A tryptophan, the only one in cytidylate kinase from Staphylothermus marinus, lies among tyrosines, isoleucines and charged residues in the largely helical site where a nanobody is modelled to sit. None of the nanobodies described here has been made or tested, so all structures and binding effects are predictions.

Target sequence: MVVIVISGPPGGGKTTQARRVAEYFSLRYYSAGMIFREIARSRGLSLEELSIIAANDPSIDIEIDKRTYEEALKGNVVLDGHLTAWIVSNIADIKIYVTAPLHIRIKRIAERDNIDLNKAMHETIIREYVQKKRFMEYYGIDIDDLSIFDLVINTEKLSVEKTFNIIREFIEKFLKE

Starting nanobody: EVQLVESGGGLVQPGGSLRLSCAASGFISSFREIAWYRQAPGKGRELVAGILLRIIPYYADSVKGRFTISRDNAKNTLYLQMNSLRPEDTAVYYCAAARDPFNRRRGEYDYWGQGTLVTVSS

Co-folded model of the target and the binder:
């Protein structure tokens, strides 16, 4: 009944690693994005419509966190979400943070989304500020405090493969105790 | 020192309802997680429902849709509304609380109540 959570800011590389970890260890994969899409579908809303509602209604974020926690309770899962590790910290066996410097993450986001670098910068900074404010306001959590994580990896100078090998070895040694 | 005292247990027929209360001697709002657990005879203690980070209600699959957790900070009380009760819900129900949910293991809470017995029988 293992619960692994891989968190980190957009553009840090967490989703790639979470999917690979789930595949390698034969675990279920579940993400905050999947939950968001499920909520939109259940309410008959587009993702854009739900995003607008969520910006002004804390109940959407709370529902995502509730479903995430309930999914973690089932066990045998890798959870993927920027802030998920804080939500599931009391039941997660392994908490990993995958990040990169802000300027690297902005570049990766701009390339991924095929948008102007200055636009990606503006949107990313605002999004992360709003998330930090909400987490403090809703839960009293300072998301800059990474002390809950068992491993923190900066992916700036690491390939996807090297990052995965480090994470895999860490998980294997952690599970051996 | 904090004390948690459960009440509202009793004997009820299948399909019936009960409301459990957990009164705290300190401020319930000071706990970032508070939860209900239950233990049937000969079995381990299992999670029923909780409120994480003062806001996020969560439920075990076995009680989802039938049980509702809530709290009243003014009365310093946690509640569990149990509807559509079944014989398998028979257990001693415990209230548990933690000030800080981070870096603690599953089922580890700072404070536990003494329990209240719920019996569901025809």
């Amino acid at each position: 009944m293992v619960v692994i959570v891989i968190s980190g800011p957009p553009g840090g590389g967490k989703t790639t690693q979470a999917r690979r970890v789930a595949e390698y260890f034969s675990l279920r994969y579940y993400s905050a994005g999947m939950i968001f899409r499920e909520i939109a579908r259940s309410r008959g809303l587009s993702l854009e419509e739900l995003s607008i509602i969520a910006a002004n209604d804390p109940s959407i974020d709370i529902e995502i966190d509730k479903r995430t926690y309930e999914e973690a309770l089932k066990g045998n899962v890798v959870l993927d979400g920027h802030l998920t590790a804080w939500i599931v910290s009391n039941i997660a066996d392994i908490k990993i943070y995958v990040t990169a410097p802000l300027h690297i993450r902005i570049k990766r986001i701009a390339e991924r989304d095929n948008i102007d670098l200055n636009k990606a910068m503006h949107e990313t900074i605002i999004r992360e500020y709003v998330q930090k404010k909400r987490f403090m306001e809703y839960y009293g959590i300072d998301i800059d405090d990474l002390s809950i994580f068992d491993l923190v990896i900066n992916t700036e100078k690491l390939s996807v493969e090297k990052t995965f090998n480090i994470i895999r070895e860490f998980i294997e040694k952690f599970l051996k105790e | 020192e904090v004390q948690l005292v459960e009440s509202g247990g009793g004997l009820v027929q299948p399909g019936g309802s009960l409301r459990l209360s957990c009164a705290a001697s300190g401020f319930i709002s000071s706990f970032r997680e508070i939860a209900w657990y239950r233990q049937a005879p000969g079995k381990g203690r299992e999670l029923v429902a909780g409120i994480l980070l003062r806001i996020i209600p969560y439920y075990a699959d076995s009680v989802k849709g039938r049980f509702t957790i809530s709290r009243d900070n003014a009365k310093n009380t946690l509640y569990l509304q149990m509807n559509s009760l079944r014989p398998e819900d028979t257990a001693v129900y415990y209230c548990a609380a933690a000030r800080d949910p981070f870096n603690r293991r599953r089922g580890e809470y700072d404070y536990w109540g003494q329990g209240t017995l719920v019996t569901v029988s025809s």

Residues are numbered sequentially along each chain, not by an antibody scheme. Each candidate is made by mutating the best nanobody so far, called the reference.

In the binder's CDR3, Arg106 rests against target Leu73 and Ile91 and shares a backbone hydrogen bond with target Asn90. How is predicted binding affected by Arg106Met?

Negatively, and the starting design remains the reference. The candidate cannot be placed reliably on the target, so its contacts are unknown. Methionine is long and flexible but uncharged, which suggests that arginine's charged tip contributes something here.

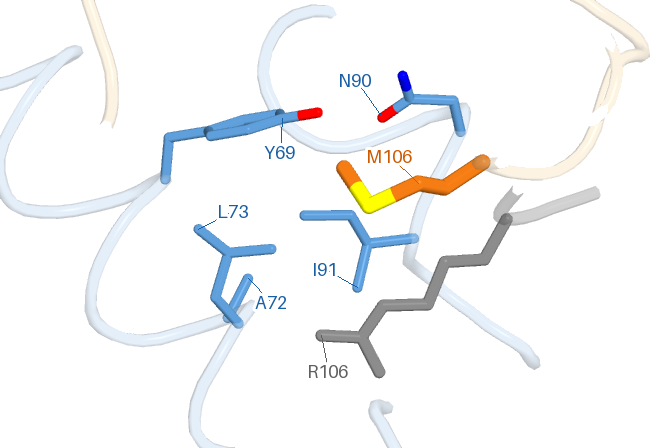
Arg106Met near target Leu73, Asn90 and Ile91, with the old side chain in gray, the new in orange and target residues in blue. Here and below, any dashes link polar atoms that lie close in one sampled model; the description keeps to bonds found in a majority of the models.

Binder Asn103, also in CDR3, lies against target Ile148. In short, what is the expected effect of Asn103Leu?

Essentially none, so the reference stands. Leucine finds no lasting contact. Elsewhere, binder Asp61 gains a salt bridge to target Lys74 and binder Tyr58 packs more widely, while losses include the contact of binder Leu53 with target Ile141. These shifts may cancel out.

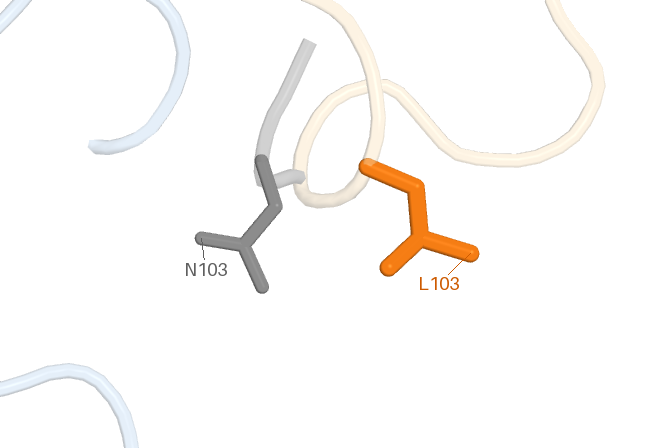
Asn103Leu, with the old binder laid onto the new pose and no target residue near enough to draw.

In CDR2, binder Leu53 touches target Tyr139 and Ile141. How would you characterise the impact of Leu53Phe on the modelled bound state?

It is stabilised, and this candidate becomes the reference. Phenylalanine keeps both partners and also reaches target Ile87. The larger, flat ring probably fills this hydrophobic patch more completely than leucine does.

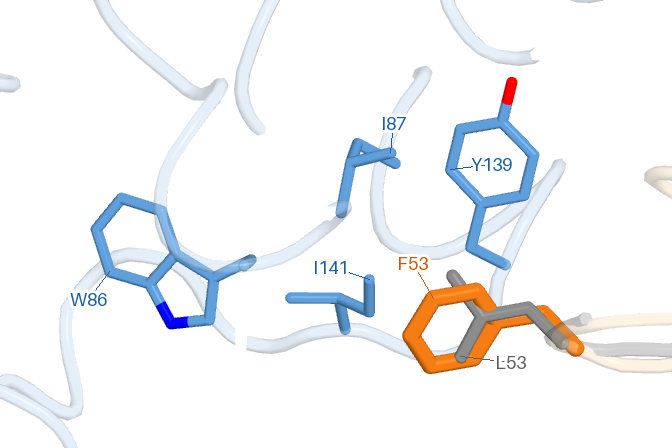
Leu53Phe among target Trp86, Ile87, Tyr139 and Ile141.

Binder Phe53 now spans target Ile87, Tyr139 and Ile141, while binder Asn103 grazes target Ser147 and Ile148. How does Phe53Leu/Asn103Ser affect predicted binding?

Negatively, so neither mutation is kept. Leu53 holds only target Tyr139, Ser103 has no stable partner, and binder Lys64 comes near the similarly charged target Lys74. Losing the ring is the likely cause, since that undoes the previous gain, though this pair alone cannot exclude a cost from serine.

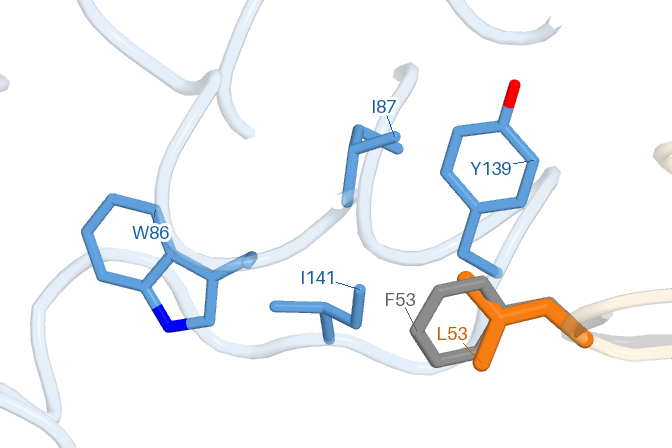
Phe53Leu among target Trp86, Ile87, Tyr139 and Ile141.

Binder Arg32 in CDR1 hydrogen-bonds to the backbone of target Tyr139 and Gly140, and binder Phe102 in CDR3 nestles among target Trp86, Ser89, Ile141 and Ile148. What effect is expected from Arg32Tyr/Phe102Tyr?

Little or none, and the reference is unchanged. Tyr32 gives up the hydrogen bonds and only brushes target Gly140, while Tyr102 keeps the old ring's partners except Ser89. Binder Pro101 and Arg105 gain hydrogen bonds to target Ser89 and Ala92, respectively. The retained ring and new bonds may cushion the losses, but the two mutations cannot be judged separately.

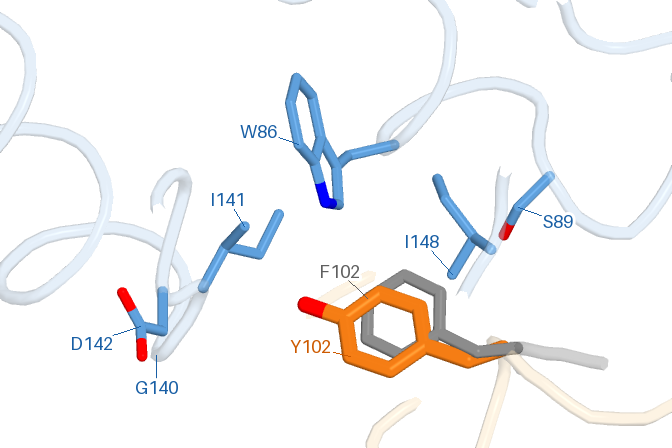
Phe102Tyr with nearby target residues, including Trp86, Ser89, Ile141 and Ile148.

Binder Glu33 in CDR1 makes a hydrogen bond to target Asn90. What does Glu33Leu do to the modelled bound state?

It stabilises it greatly, giving a new reference. Leucine lies against target Asn90 in place of the hydrogen bond. A charged group pays heavily for shedding water at an interface, and that bond may not have repaid the cost. Either removing the charge or adding nonpolar packing could explain the gain.

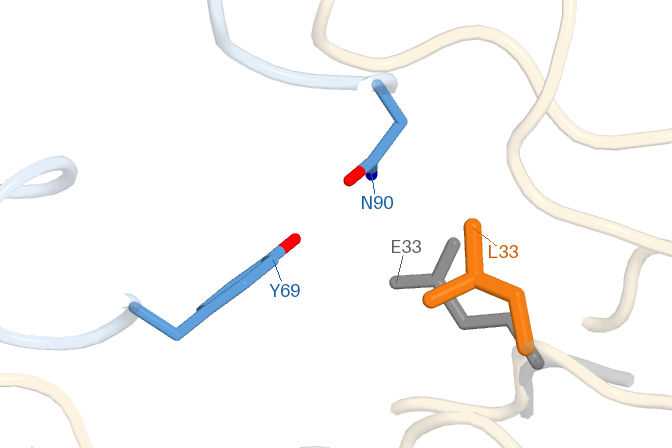
Glu33Leu beside target Tyr69 and Asn90.

Binder Tyr59 in CDR2 leans on target Lys66, and its backbone hydrogen-bonds to target Glu70. How is predicted binding affected by Tyr59Gln?

It isn't, really, so tyrosine stays. Glutamine loses the contact with target Lys66 but keeps the backbone bond, which needs no particular side chain. Binder Tyr58 gains contact with target Leu73, and binder Asp61 pairs with target Lys74, perhaps making up the difference.

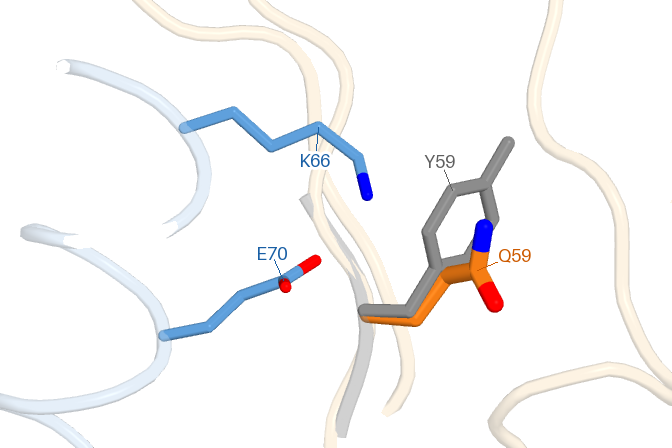
Tyr59Gln beside target Lys66 and Glu70.

Binder Pro57 in CDR2 skims target Lys66 and Glu70, while binder Asp100 in CDR3 has no regular contact with the target. Briefly, what should Pro57Asp/Asp100Ser do?

It is expected to enhance binding, and both mutations enter the reference. Asp57 forms a salt bridge with target Lys66, while Ser100 remains without a partner. The new charge pair is the most visible explanation, but replacing a rigid proline or removing a charge from CDR3 could also contribute, and neither mutation is tried alone.

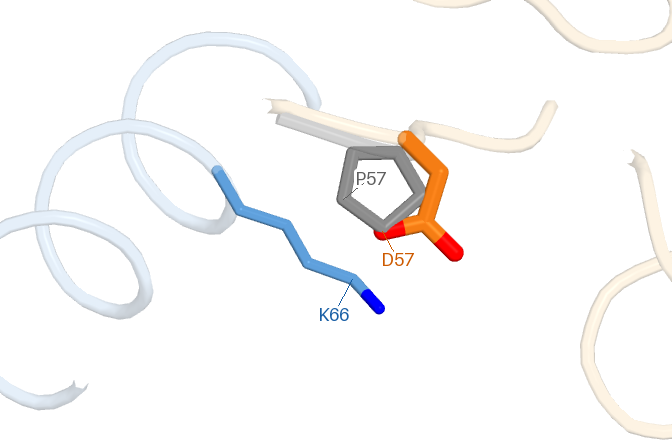
Pro57Asp beside target Lys66.

Binder Phe53 covers target Ile87, Tyr139 and Ile141, and binder Tyr109 in CDR3 just reaches target Asn90. How would you describe the impact of Phe53Val/Tyr109Leu on the modelled bound state?

It is strongly destabilised, and the reference holds. No trustworthy pose emerges from which to read contacts. Valine is probably too short to span the patch the ring covers, although the change at binder position 109 may share the blame.

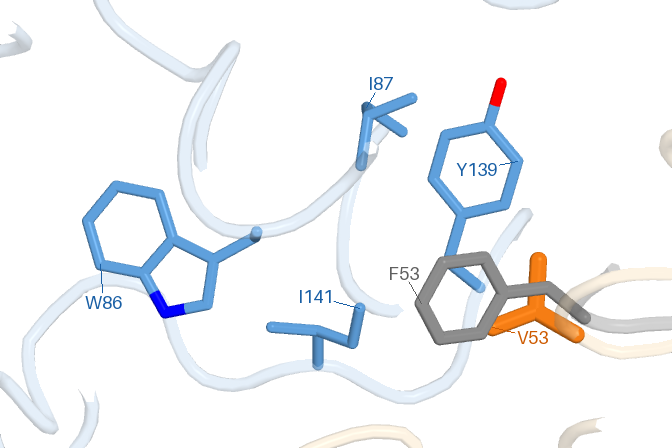
Phe53Val with target Trp86, Ile87, Tyr139 and Ile141.

Binder Phe102 sits against target Trp86, Ser89, Ile141 and Ile148. How does predicted binding respond to Phe102Arg?

Very negatively, so phenylalanine stays. Arginine merely grazes target Ile148. Some contacts appear elsewhere, but binder Leu33 and Leu52 lose their hold on target Asn90 and Ile87, respectively. A flexible, charged side chain seems a poor substitute for a ring on this mostly nonpolar surface, and the disturbance spreads beyond its own loop.

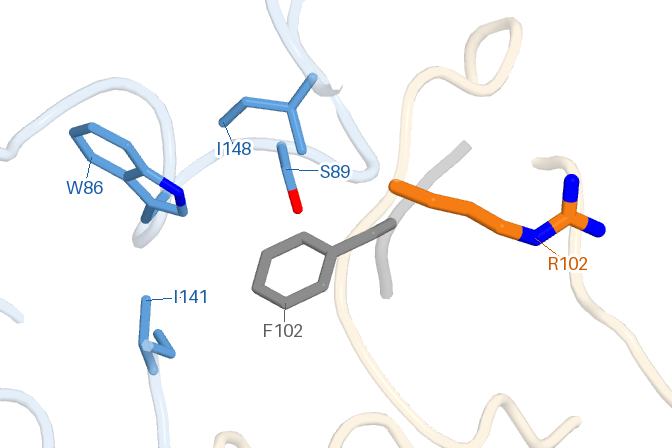
Phe102Arg with target Trp86, Ser89, Ile141 and Ile148.

With binder Phe102 in that same patch and binder Tyr109 lightly touching target Asn90, what is the expected effect of Phe102Leu/Tyr109Thr?

It is expected to diminish binding, and the candidate is set aside. Leu102 retains only target Ile148, Thr109 has no lasting contact, and binder Leu33 and Leu52 again lose target Asn90 and Ile87. Hydrophobic character without the breadth of a ring appears insufficient at position 102, though threonine's share is unknown.

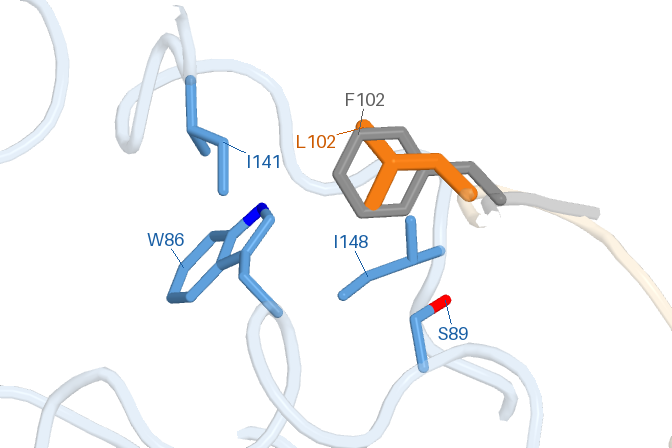
Phe102Leu with target Trp86, Ser89, Ile141 and Ile148.

Binder Asn103 makes only glancing contact with target Ser89, Ser147 and Ile148. What is the impact of Asn103Ser alone on the modelled bound state?

It is practically unaltered, and the reference is retained. Serine has no steady partner, so those faint contacts appear dispensable. This supports the inference that the earlier Phe53Leu/Asn103Ser candidate suffers mainly from losing its ring.

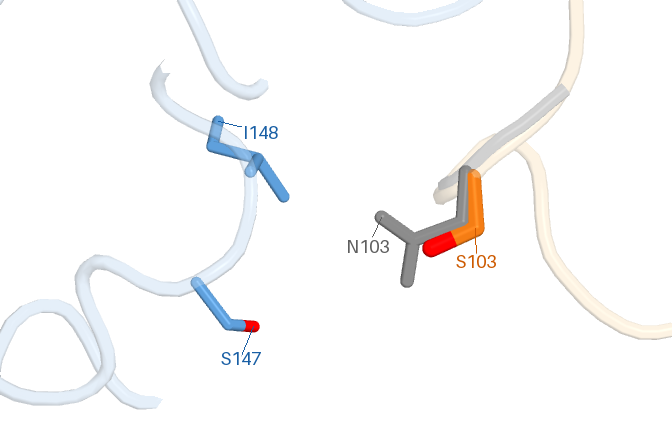
Asn103Ser near target Ser147 and Ile148.

Binder Phe53 lies across target Ile87, Tyr139 and Ile141, while binder Arg104 in CDR3 brushes target Ser89 and Asn90. How is predicted binding affected by Phe53Ile/Arg104Thr?

Very negatively, and neither mutation is adopted. The candidate's placement is too uncertain for contacts to explain the result. Isoleucine, like valine, branches close to the backbone and may fit poorly where a flat ring sits well, but a cost from losing Arg104 cannot be ruled out.

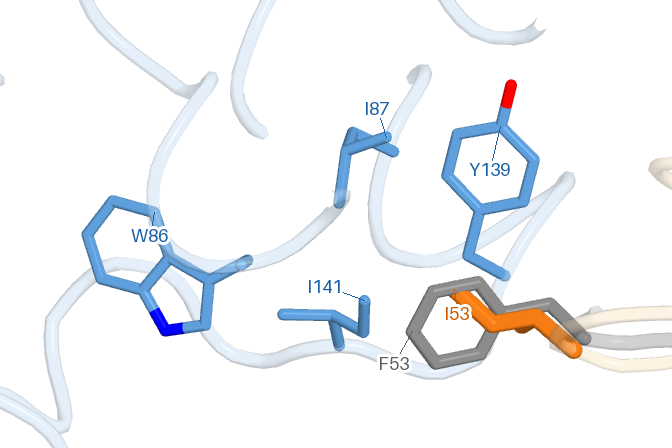
Phe53Ile with target Trp86, Ile87, Tyr139 and Ile141.

Binder Ile55 in CDR2 meets target Ile62, Tyr138 and Tyr139, and binder Phe102 occupies the patch by target Trp86. What is expected of Ile55Tyr/Phe102Asn?

It is expected to diminish binding sharply, leaving the reference in place. Tyr55 keeps target Ile62 and Tyr138 but loses Tyr139, and Asn102 scarcely reaches target Ile148. Despite some new contacts, binder Leu33 and Leu47 come away from target Asn90 and Leu73, respectively. The resemblance to Phe102Arg points to the missing ring at position 102, although the bulkier Tyr55 may add to the damage.

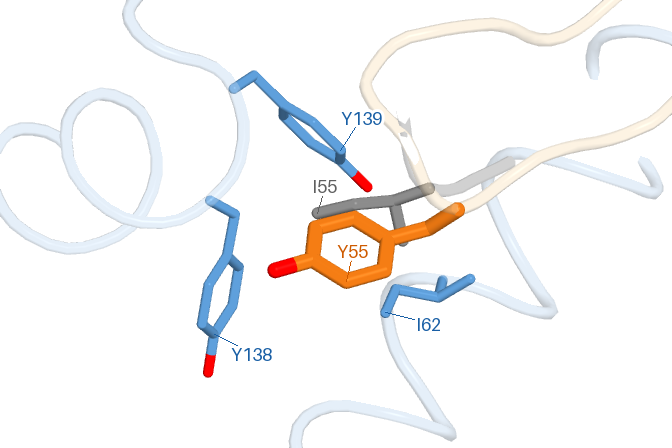
Ile55Tyr with target Ile62, Tyr138 and Tyr139.

Binder Leu33 rests on target Asn90. How would you characterise the impact of Leu33Asn on the modelled bound state?

It is much the same, so leucine is kept. Asparagine only skims target Asn90, binder Arg106 loses its backbone bond to that residue, and binder Lys64 gains packing against target Glu70. Since a neutral polar residue does about as well as leucine, the large gain from Glu33Leu probably owes more to removing the charge than to hydrophobic packing.

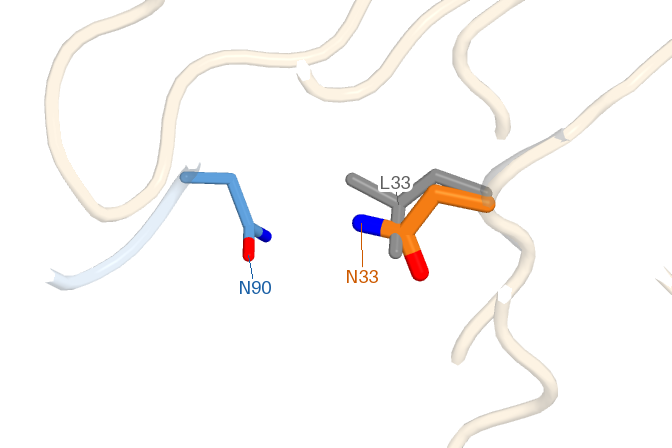
Leu33Asn beside target Asn90.

The best design overall carries Glu33Leu/Leu53Phe/Pro57Asp/Asp100Ser. It is predicted to bind far better than the starting nanobody, and its interface is modelled with confidence.

Final nanobody: EVQLVESGGGLVQPGGSLRLSCAASGFISSFRLIAWYRQAPGKGRELVAGILFRIIDYYADSVKGRFTISRDNAKNTLYLQMNSLRPEDTAVYYCAAARSPFNRRRGEYDYWGQGTLVTVSS

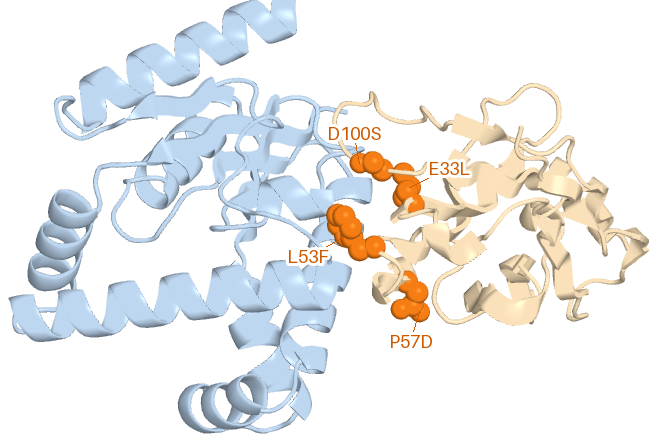
The final complex, with the target in pale blue, the binder in pale orange and side chains that differ from the start as orange spheres.

Against this target, the predictions favor aromatic rings at binder positions 53 and 102. Phe53 covers target Ile87, Tyr139 and Ile141, while Phe102 covers target Trp86, Ser89, Ile141 and Ile148. Tyrosine appears tolerable at 102, though it is seen only alongside another mutation. Binder Leu47, Leu52, Ile55, Ile56 and Tyr58 extend the packed surface, but their individual worth is untested.

Around these rings, the predictions favor a neutral residue, leucine or asparagine, at binder position 33 opposite target Asn90. They also favor keeping binder Arg106, which in the final model bonds to the target backbone at Asn90 and Ile91 and pairs with target Asp93. Aspartate at binder position 57, facing target Lys66, is favored in combination with serine at 100. Binder positions 59 and 103 accept the substitutions tried, with no clear gain.

The changes to avoid are glutamate at binder position 33, methionine at 106, and replacing either ring with an aliphatic, charged or small polar side chain. Every candidate that gives up one of those rings is predicted to bind worse than its reference.